Reshaping a nanobody against fish profilin

The starting design was a nanobody modelled against a helical face of profilin, an actin-binding protein, from teleost fish. Its CDR2 loop made most of the contacts, with help from CDR1, CDR3 and the framework.

Target profilin: MSWIGYVTSLMDRGYTVDAAIVGCLTGQESVWAAHPGGDFERITPHEIQRLLIKDRGELFSNGLTLANTKCTVLRDRLNEDGVFTMDLRTKGTELQPDTFNICVGKSGQALVLVKGKKDVHGGKLNPMVDDMAAYLRKANL

Starting nanobody: QVQLVESGGGLVQVGGSLRLSCVVSGSLDSRSVMGWYRQAPGKRREMVADIAGRYIKIYAGSVKGRFTISRDNAKKTSYLQMNNVKPEDTGVYYCRLLQSGTYWGQGTQVTVSS

Residues are numbered sequentially along each chain, without an antibody numbering scheme. The nanobody spanned profilin's N-terminal region, from Met1 to Arg13, and its helical stretch from Pro127 to Lys138. Nanobody residues Val33, Asp50, Ala52 and Ile58 gathered around target Tyr135, while Arg31 and Lys64 formed salt bridges with target Asp130 and Asp12, respectively. All structures and outcomes here were computed, and none was checked by experiment.

The first variant combined p.Ser32Asn in CDR1 with p.Arg54Asn and p.Lys57Pro in CDR2. Ser32 had grazed target Lys138, and the backbones of Arg54 and Lys57 had hydrogen-bonded to target Asp131 and Ser9, respectively. The modelled interaction got much weaker, with no reliable pose. Proline restricts the backbone and lacks an amide hydrogen, so it may have disrupted the loop, though the other mutations could share the blame.

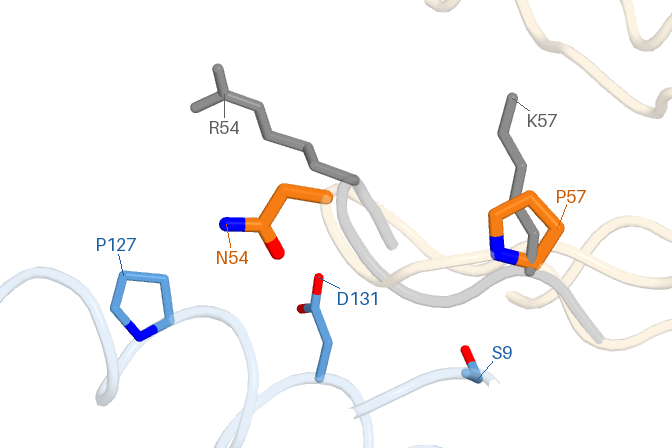
Mutations p.Arg54Asn and p.Lys57Pro laid onto the earlier pose near target Ser9, Pro127 and Asp131, with old side chains gray, new ones orange and target residues blue. Each close-up shows one of several predicted models, with close polar atoms joined by dashes; the text goes by what most predictions agree on, which may be fewer bonds.

Next came p.Val33Thr in CDR1, p.Ile56Tyr in CDR2 and p.Leu98Val in CDR3. Val33 had rested against target Tyr135, Ile56 against Asp131 and Met132, and Leu98 against Lys138. This was a better predicted binder and became the running best. Thr33 and Val98 kept their predecessors' partners, while Tyr56 added packing against target Ser9 and Tyr135 and a hydrogen bond to Ser9. Nearby, the nanobody's Lys57 switched its backbone bond from Ser9 to Arg13. A ring long enough to bridge both helices plausibly helped, although its contribution was not isolated.

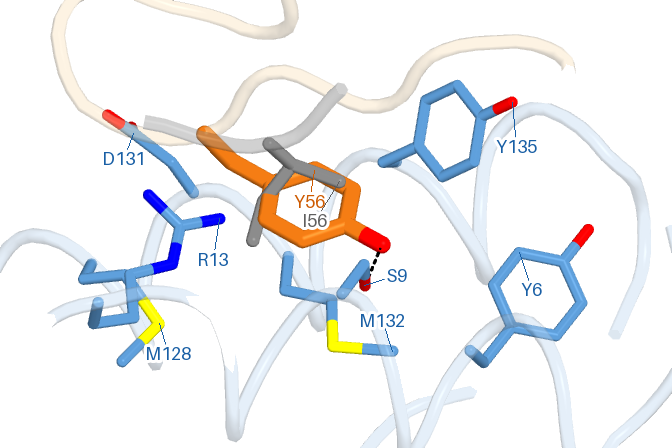
Mutation p.Ile56Tyr among target Ser9, Arg13, Asp131, Met132 and Tyr135.

Another variant paired p.Gly53Asn with p.Tyr56His in CDR2. Gly53 had only brushed target Asp131, whereas Tyr56 reached from Ser9 to Met132 and Tyr135. The predicted effect was strongly negative, and no dependable pose emerged. Histidine may have been too short and polar for that span, or asparagine may have crowded the loop.

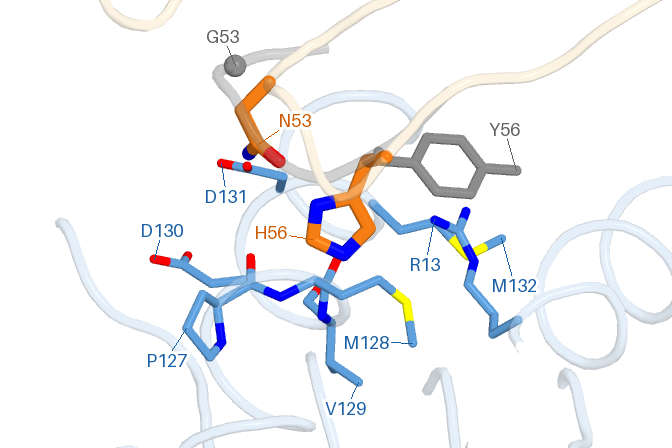
Mutations p.Tyr56His and p.Gly53Asn laid onto the earlier pose near target Arg13, Met128, Asp131 and Met132.

Then p.Gly53Thr alone changed the glycine beside target Asp131. It was predicted to impair binding severely, leaving the placement uncertain. So slight a contact hardly explains this; more likely, the loop needed glycine's small size or its freedom to adopt unusual backbone angles.

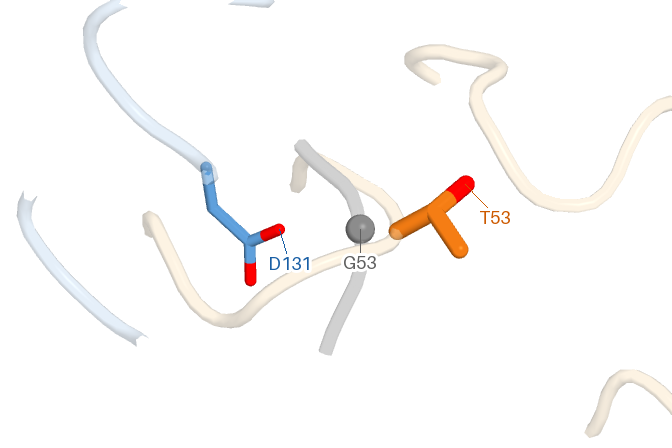
Mutation p.Gly53Thr laid onto the earlier pose beside target Asp131.

Mutations p.Thr33Glu, p.Tyr56Arg and p.Lys57Asn followed together. Thr33 had touched target Tyr135, Tyr56 had bridged the helices, and Lys57 had a backbone bond to target Arg13. The combination was computed to be highly unfavorable and yielded no trustworthy pose. Placing charges against target Tyr135 and Met132 may have been costly, since burying a charge strips away its water.

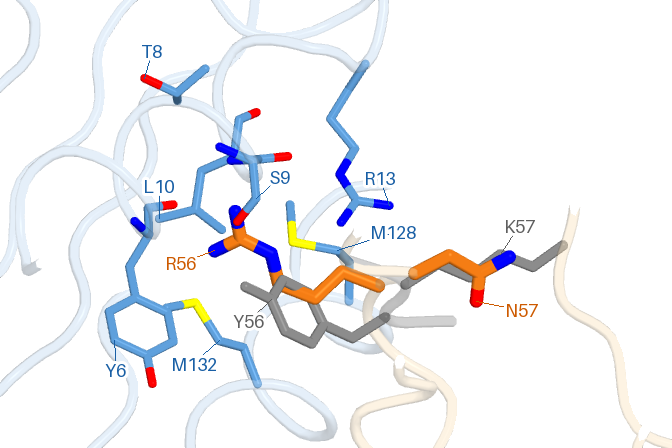
Mutations p.Tyr56Arg and p.Lys57Asn laid onto the earlier pose near target Ser9, Leu10, Arg13 and Met132.

With p.Ala52Leu, a larger side chain replaced the CDR2 methyl group lying against target Tyr135. The result was a far poorer predicted binder, without a convincing pose. Both residues are hydrophobic, so lack of room was the likely problem.

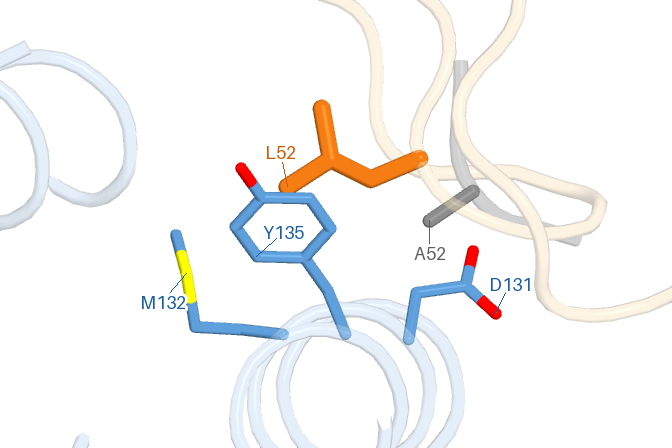
Mutation p.Ala52Leu beside target Asp131, Met132 and Tyr135.

The mutation p.Arg54Lys exchanged one positive residue for another where the nanobody's backbone bonded to target Asp131. Predicted binding stayed about the same, and the running best was retained. Lys54 made the same bond, which suggests that arginine's particular side chain mattered little.

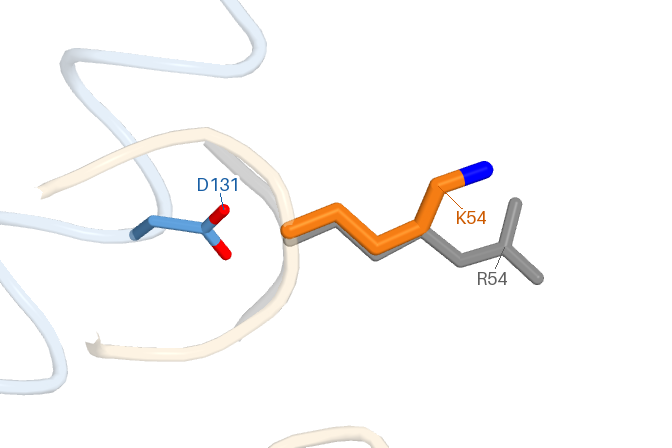
Mutation p.Arg54Lys next to target Asp131.

The next variant carried p.Asp50Phe, p.Tyr55Gln and p.Lys57Leu, all in CDR2. Asp50 had hydrogen-bonded to target Tyr135, Tyr55 had covered Pro127, Met128 and Asp131, and Lys57 had bonded to Arg13 through its backbone. The modelled interaction weakened sharply, and no pose was secure. Phenylalanine cannot replace aspartate's hydrogen bond and glutamine lacks tyrosine's broad face, so either loss could have mattered.

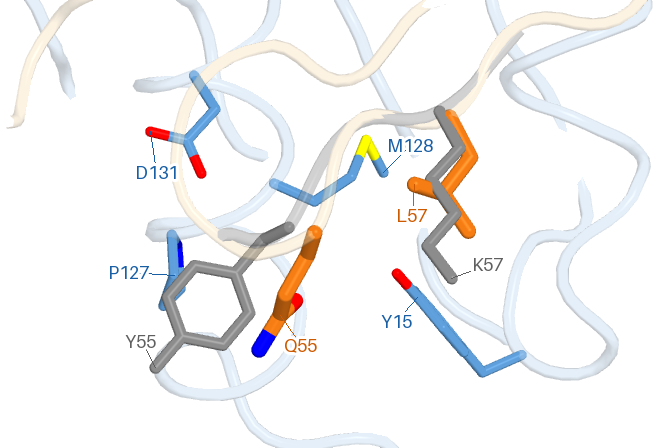
Mutations p.Tyr55Gln and p.Lys57Leu laid onto the earlier pose near target Pro127, Met128 and Asp131.

Pairing p.Thr33Ile with p.Tyr56Arg altered two residues that touched target Tyr135, the latter also bonding to Ser9. Binding was predicted to be greatly impaired, with no settled pose. Arginine at 56 was again a suspect, perhaps because it brought a positive charge near target Arg13, but isoleucine's extra bulk could not be excluded.

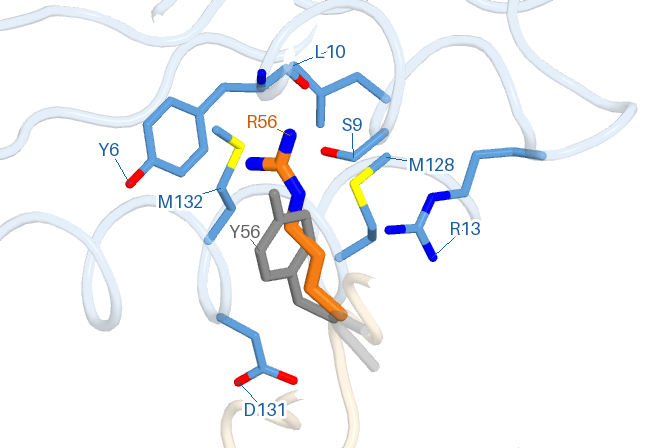
Mutation p.Tyr56Arg laid onto the earlier pose among target Ser9, Arg13, Asp131 and Met132.

In CDR2, p.Ile58Leu rearranged a side chain that lay against target Met1, Tyr6 and Ser9. The predicted effect was positive, making this the running best. Leu58 kept Met1 and Tyr6 and traded Ser9 for Tyr135, a contact that Ile58 had made in the starting design. Leucine branches farther from the backbone, which probably suited this hydrophobic patch once the nanobody carried Tyr56.

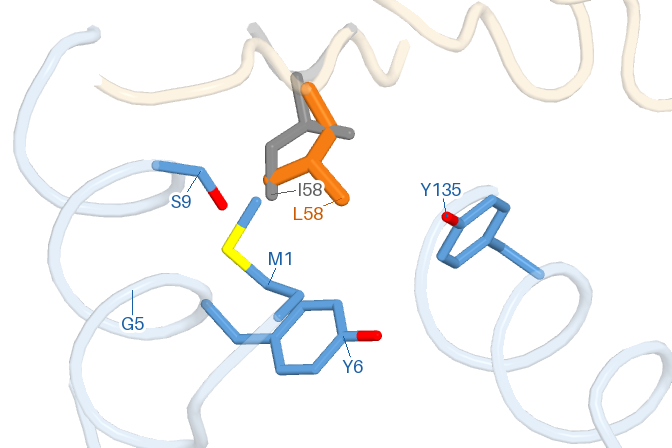
Mutation p.Ile58Leu among target Met1, Tyr6, Ser9 and Tyr135.

Two acidic residues arrived with p.Ala52Glu and p.Tyr55Asp. Ala52 had sat against target Tyr135, and Tyr55 against Pro127, Met128 and Asp131. The pair was computed to be very unfavorable, and the nanobody took a different pose. There Glu52 formed salt bridges with target Arg75 and Arg89, hydrogen-bonded to Asn101 and the backbone of Gly122, and touched His121, while Asp55 found no lasting partner. Crowding at 52 and repulsion from target Asp131 may have spoiled the original fit, and the new contacts did not compensate.

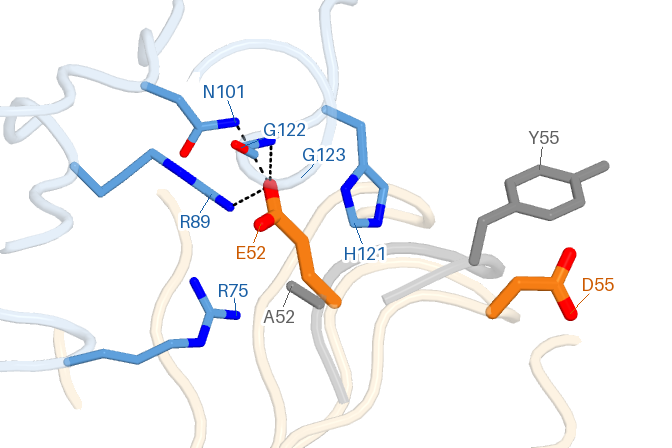
Mutations p.Ala52Glu and p.Tyr55Asp, with the old binder laid onto the new pose near target Arg75, Arg89, Asn101 and His121.

Another pairing was p.Tyr55Pro with p.Val98Ile. Besides its ring contacts, Tyr55 had made backbone hydrogen bonds to target Arg13 and Asp131, while Val98 had touched Lys138. This variant was a much poorer predicted binder and could not be placed reliably. Proline seemed the likelier cause, since it removes the aromatic ring and constrains the backbone, whereas position 98 had already accommodated leucine.

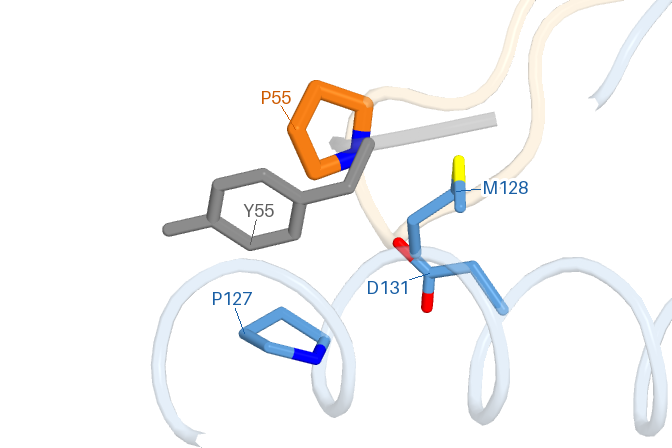
Mutation p.Tyr55Pro laid onto the earlier pose near target Pro127, Met128 and Asp131.

On its own, p.Leu58Gln changed the residue nestled against target Met1, Tyr6 and Tyr135. The modelled interaction became far weaker, with no credible pose. Glutamine is roughly leucine's size, so its polar amide probably fitted badly among these largely hydrophobic neighbors.

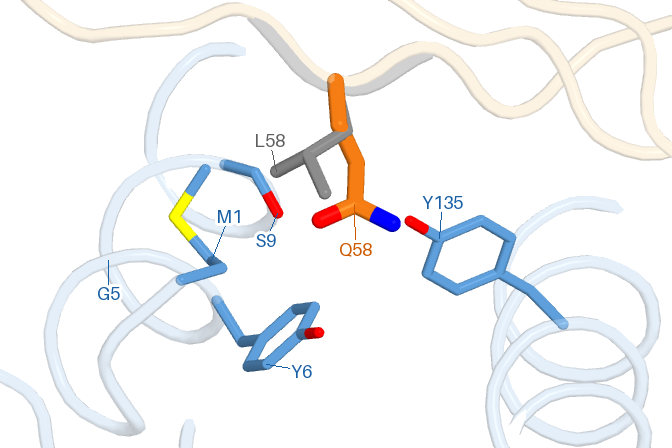
Mutation p.Leu58Gln laid onto the earlier pose near target Met1, Tyr6 and Tyr135.

The following variant joined p.Met34Leu in CDR1 to p.Lys57Phe in CDR2. Met34 had no persistent target contact, and Lys57 had its backbone bond to target Arg13. Together they were predicted to improve binding, and the variant became the running best. Leu34 also stayed off the target, Phe57 packed against Arg13 in place of the bond, and the nanobody's Tyr56 additionally reached target Leu10. An aromatic ring can lie favorably against arginine, and removing lysine may have eased repulsion, though an indirect contribution from Leu34 remained possible.

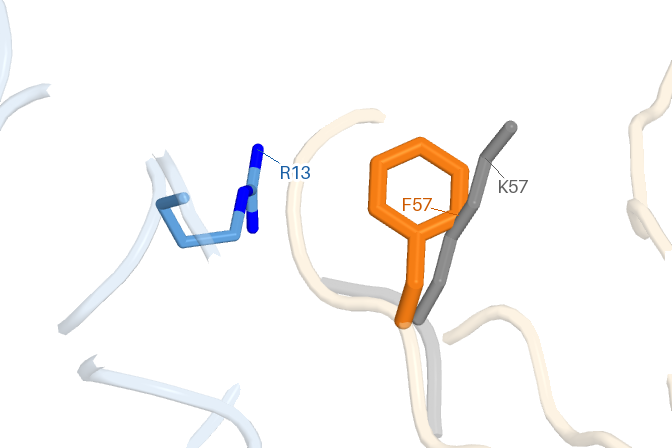
Mutation p.Lys57Phe beside target Arg13.

Mutations p.Asp50Asn, p.Tyr55Phe and p.Tyr56Arg were then made together. Asp50 had bonded to target Tyr135, Tyr55 had covered Pro127 and Met128, and Tyr56 had contacted Ser9, Leu10, Asp131, Met132 and Tyr135. The predicted effect was heavily negative, leaving no clear pose. Every variant with Arg56 had fared this way, which cast suspicion on it, although it never appeared alone.

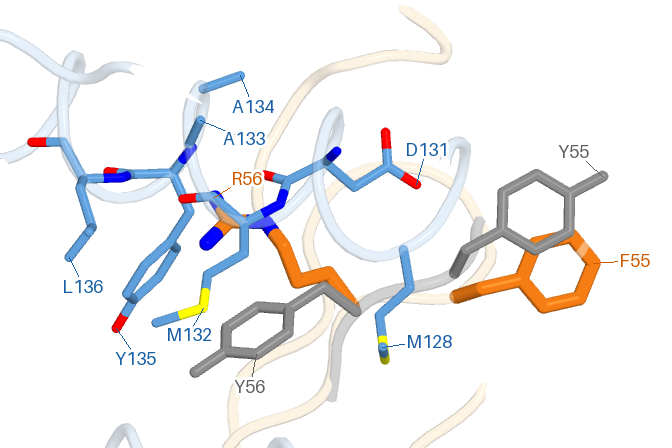
Mutations p.Tyr56Arg and p.Tyr55Phe laid onto the earlier pose near target Met128, Asp131, Met132 and Tyr135.

A further variant coupled p.Gly53Glu with p.Tyr56Phe. Gly53 had skimmed target Asp131, and Tyr56 had hydrogen-bonded to Ser9. The modelled interaction got dramatically weaker, and the pose was uncertain. Phenylalanine lacks the hydroxyl for that bond, but glutamate beside Asp131, at an apparently cramped position, could have been enough by itself.

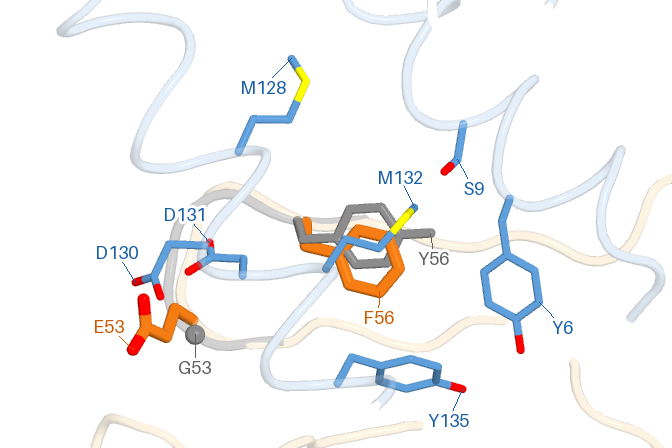
Mutations p.Tyr56Phe and p.Gly53Glu near target Ser9, Asp131, Met132 and Tyr135.

Then p.Ala52Val was combined with p.Leu58Ile. Both old residues had touched target Tyr135, and Leu58 also met Met1 and Tyr6. The change was computed to be strongly unfavorable, with no firm pose. Isoleucine had been accommodated at 58 earlier, so crowding by valine at 52 was the more plausible cause.

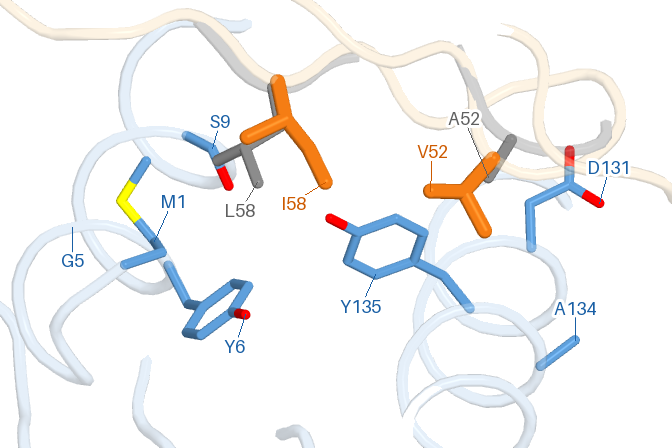
Mutations p.Leu58Ile and p.Ala52Val laid onto the earlier pose near target Met1, Tyr6, Asp131 and Tyr135.

The mutation p.Gly53Thr was revisited on the updated running best, where Gly53 still lay lightly against target Asp131. Once more it was predicted to impair binding badly and gave no reliable pose. The changes elsewhere had apparently not relieved the need for glycine.

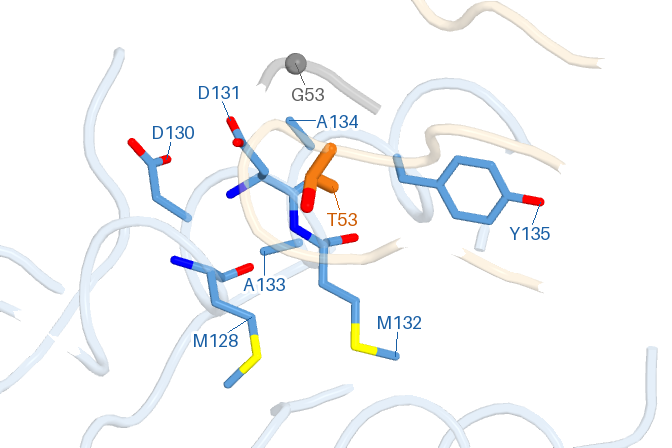
Mutation p.Gly53Thr laid onto the earlier pose near target Asp130, Asp131 and Met132.

The overall best design carried p.Val33Thr, p.Met34Leu, p.Ile56Tyr, p.Lys57Phe, p.Ile58Leu and p.Leu98Val. It was a far better predicted binder than the starting design, and its interface was modelled with confidence.

Final nanobody: QVQLVESGGGLVQVGGSLRLSCVVSGSLDSRSTLGWYRQAPGKRREMVADIAGRYYFLYAGSVKGRFTISRDNAKKTSYLQMNNVKPEDTGVYYCRLVQSGTYWGQGTQVTVSS

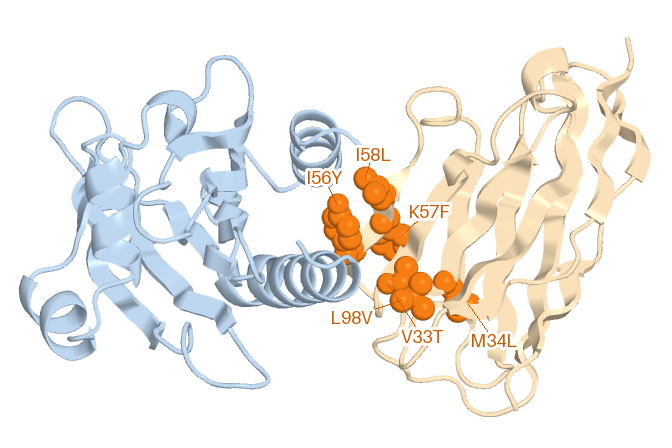
The whole final complex, with profilin pale blue, the nanobody pale orange and side chains that differ from the start as orange spheres.

On this face of profilin, the predictions favored an aromatic and hydrophobic run in the nanobody's CDR2. Tyr55 covered target Pro127 and Met128, Tyr56 bridged the helices and bonded to Ser9, Phe57 lay against Arg13, and Leu58 fitted against Met1, Tyr6 and Tyr135. Of these, only Leu58 had its predicted benefit shown in isolation.

Around target Tyr135, the favored nanobody residues were compact: Thr33, Ala52 and the hydrogen-bonding Asp50. Nanobody positions 54 and 55 made backbone bonds to target Asp131, with arginine or lysine serving about equally at 54. The nanobody's Arg31 paired with target Asp130 and Asp131, Lys64 paired with Asp12, and Val98 touched Lys138, though the salt bridges were never tested by mutation.

The predictions argued most directly against replacing the nanobody's Gly53, enlarging Ala52 or making position 58 polar. With less certainty, because the mutations came in groups, they also disfavored proline at 55 or 57, arginine at 56, and acidic side chains facing target Asp131.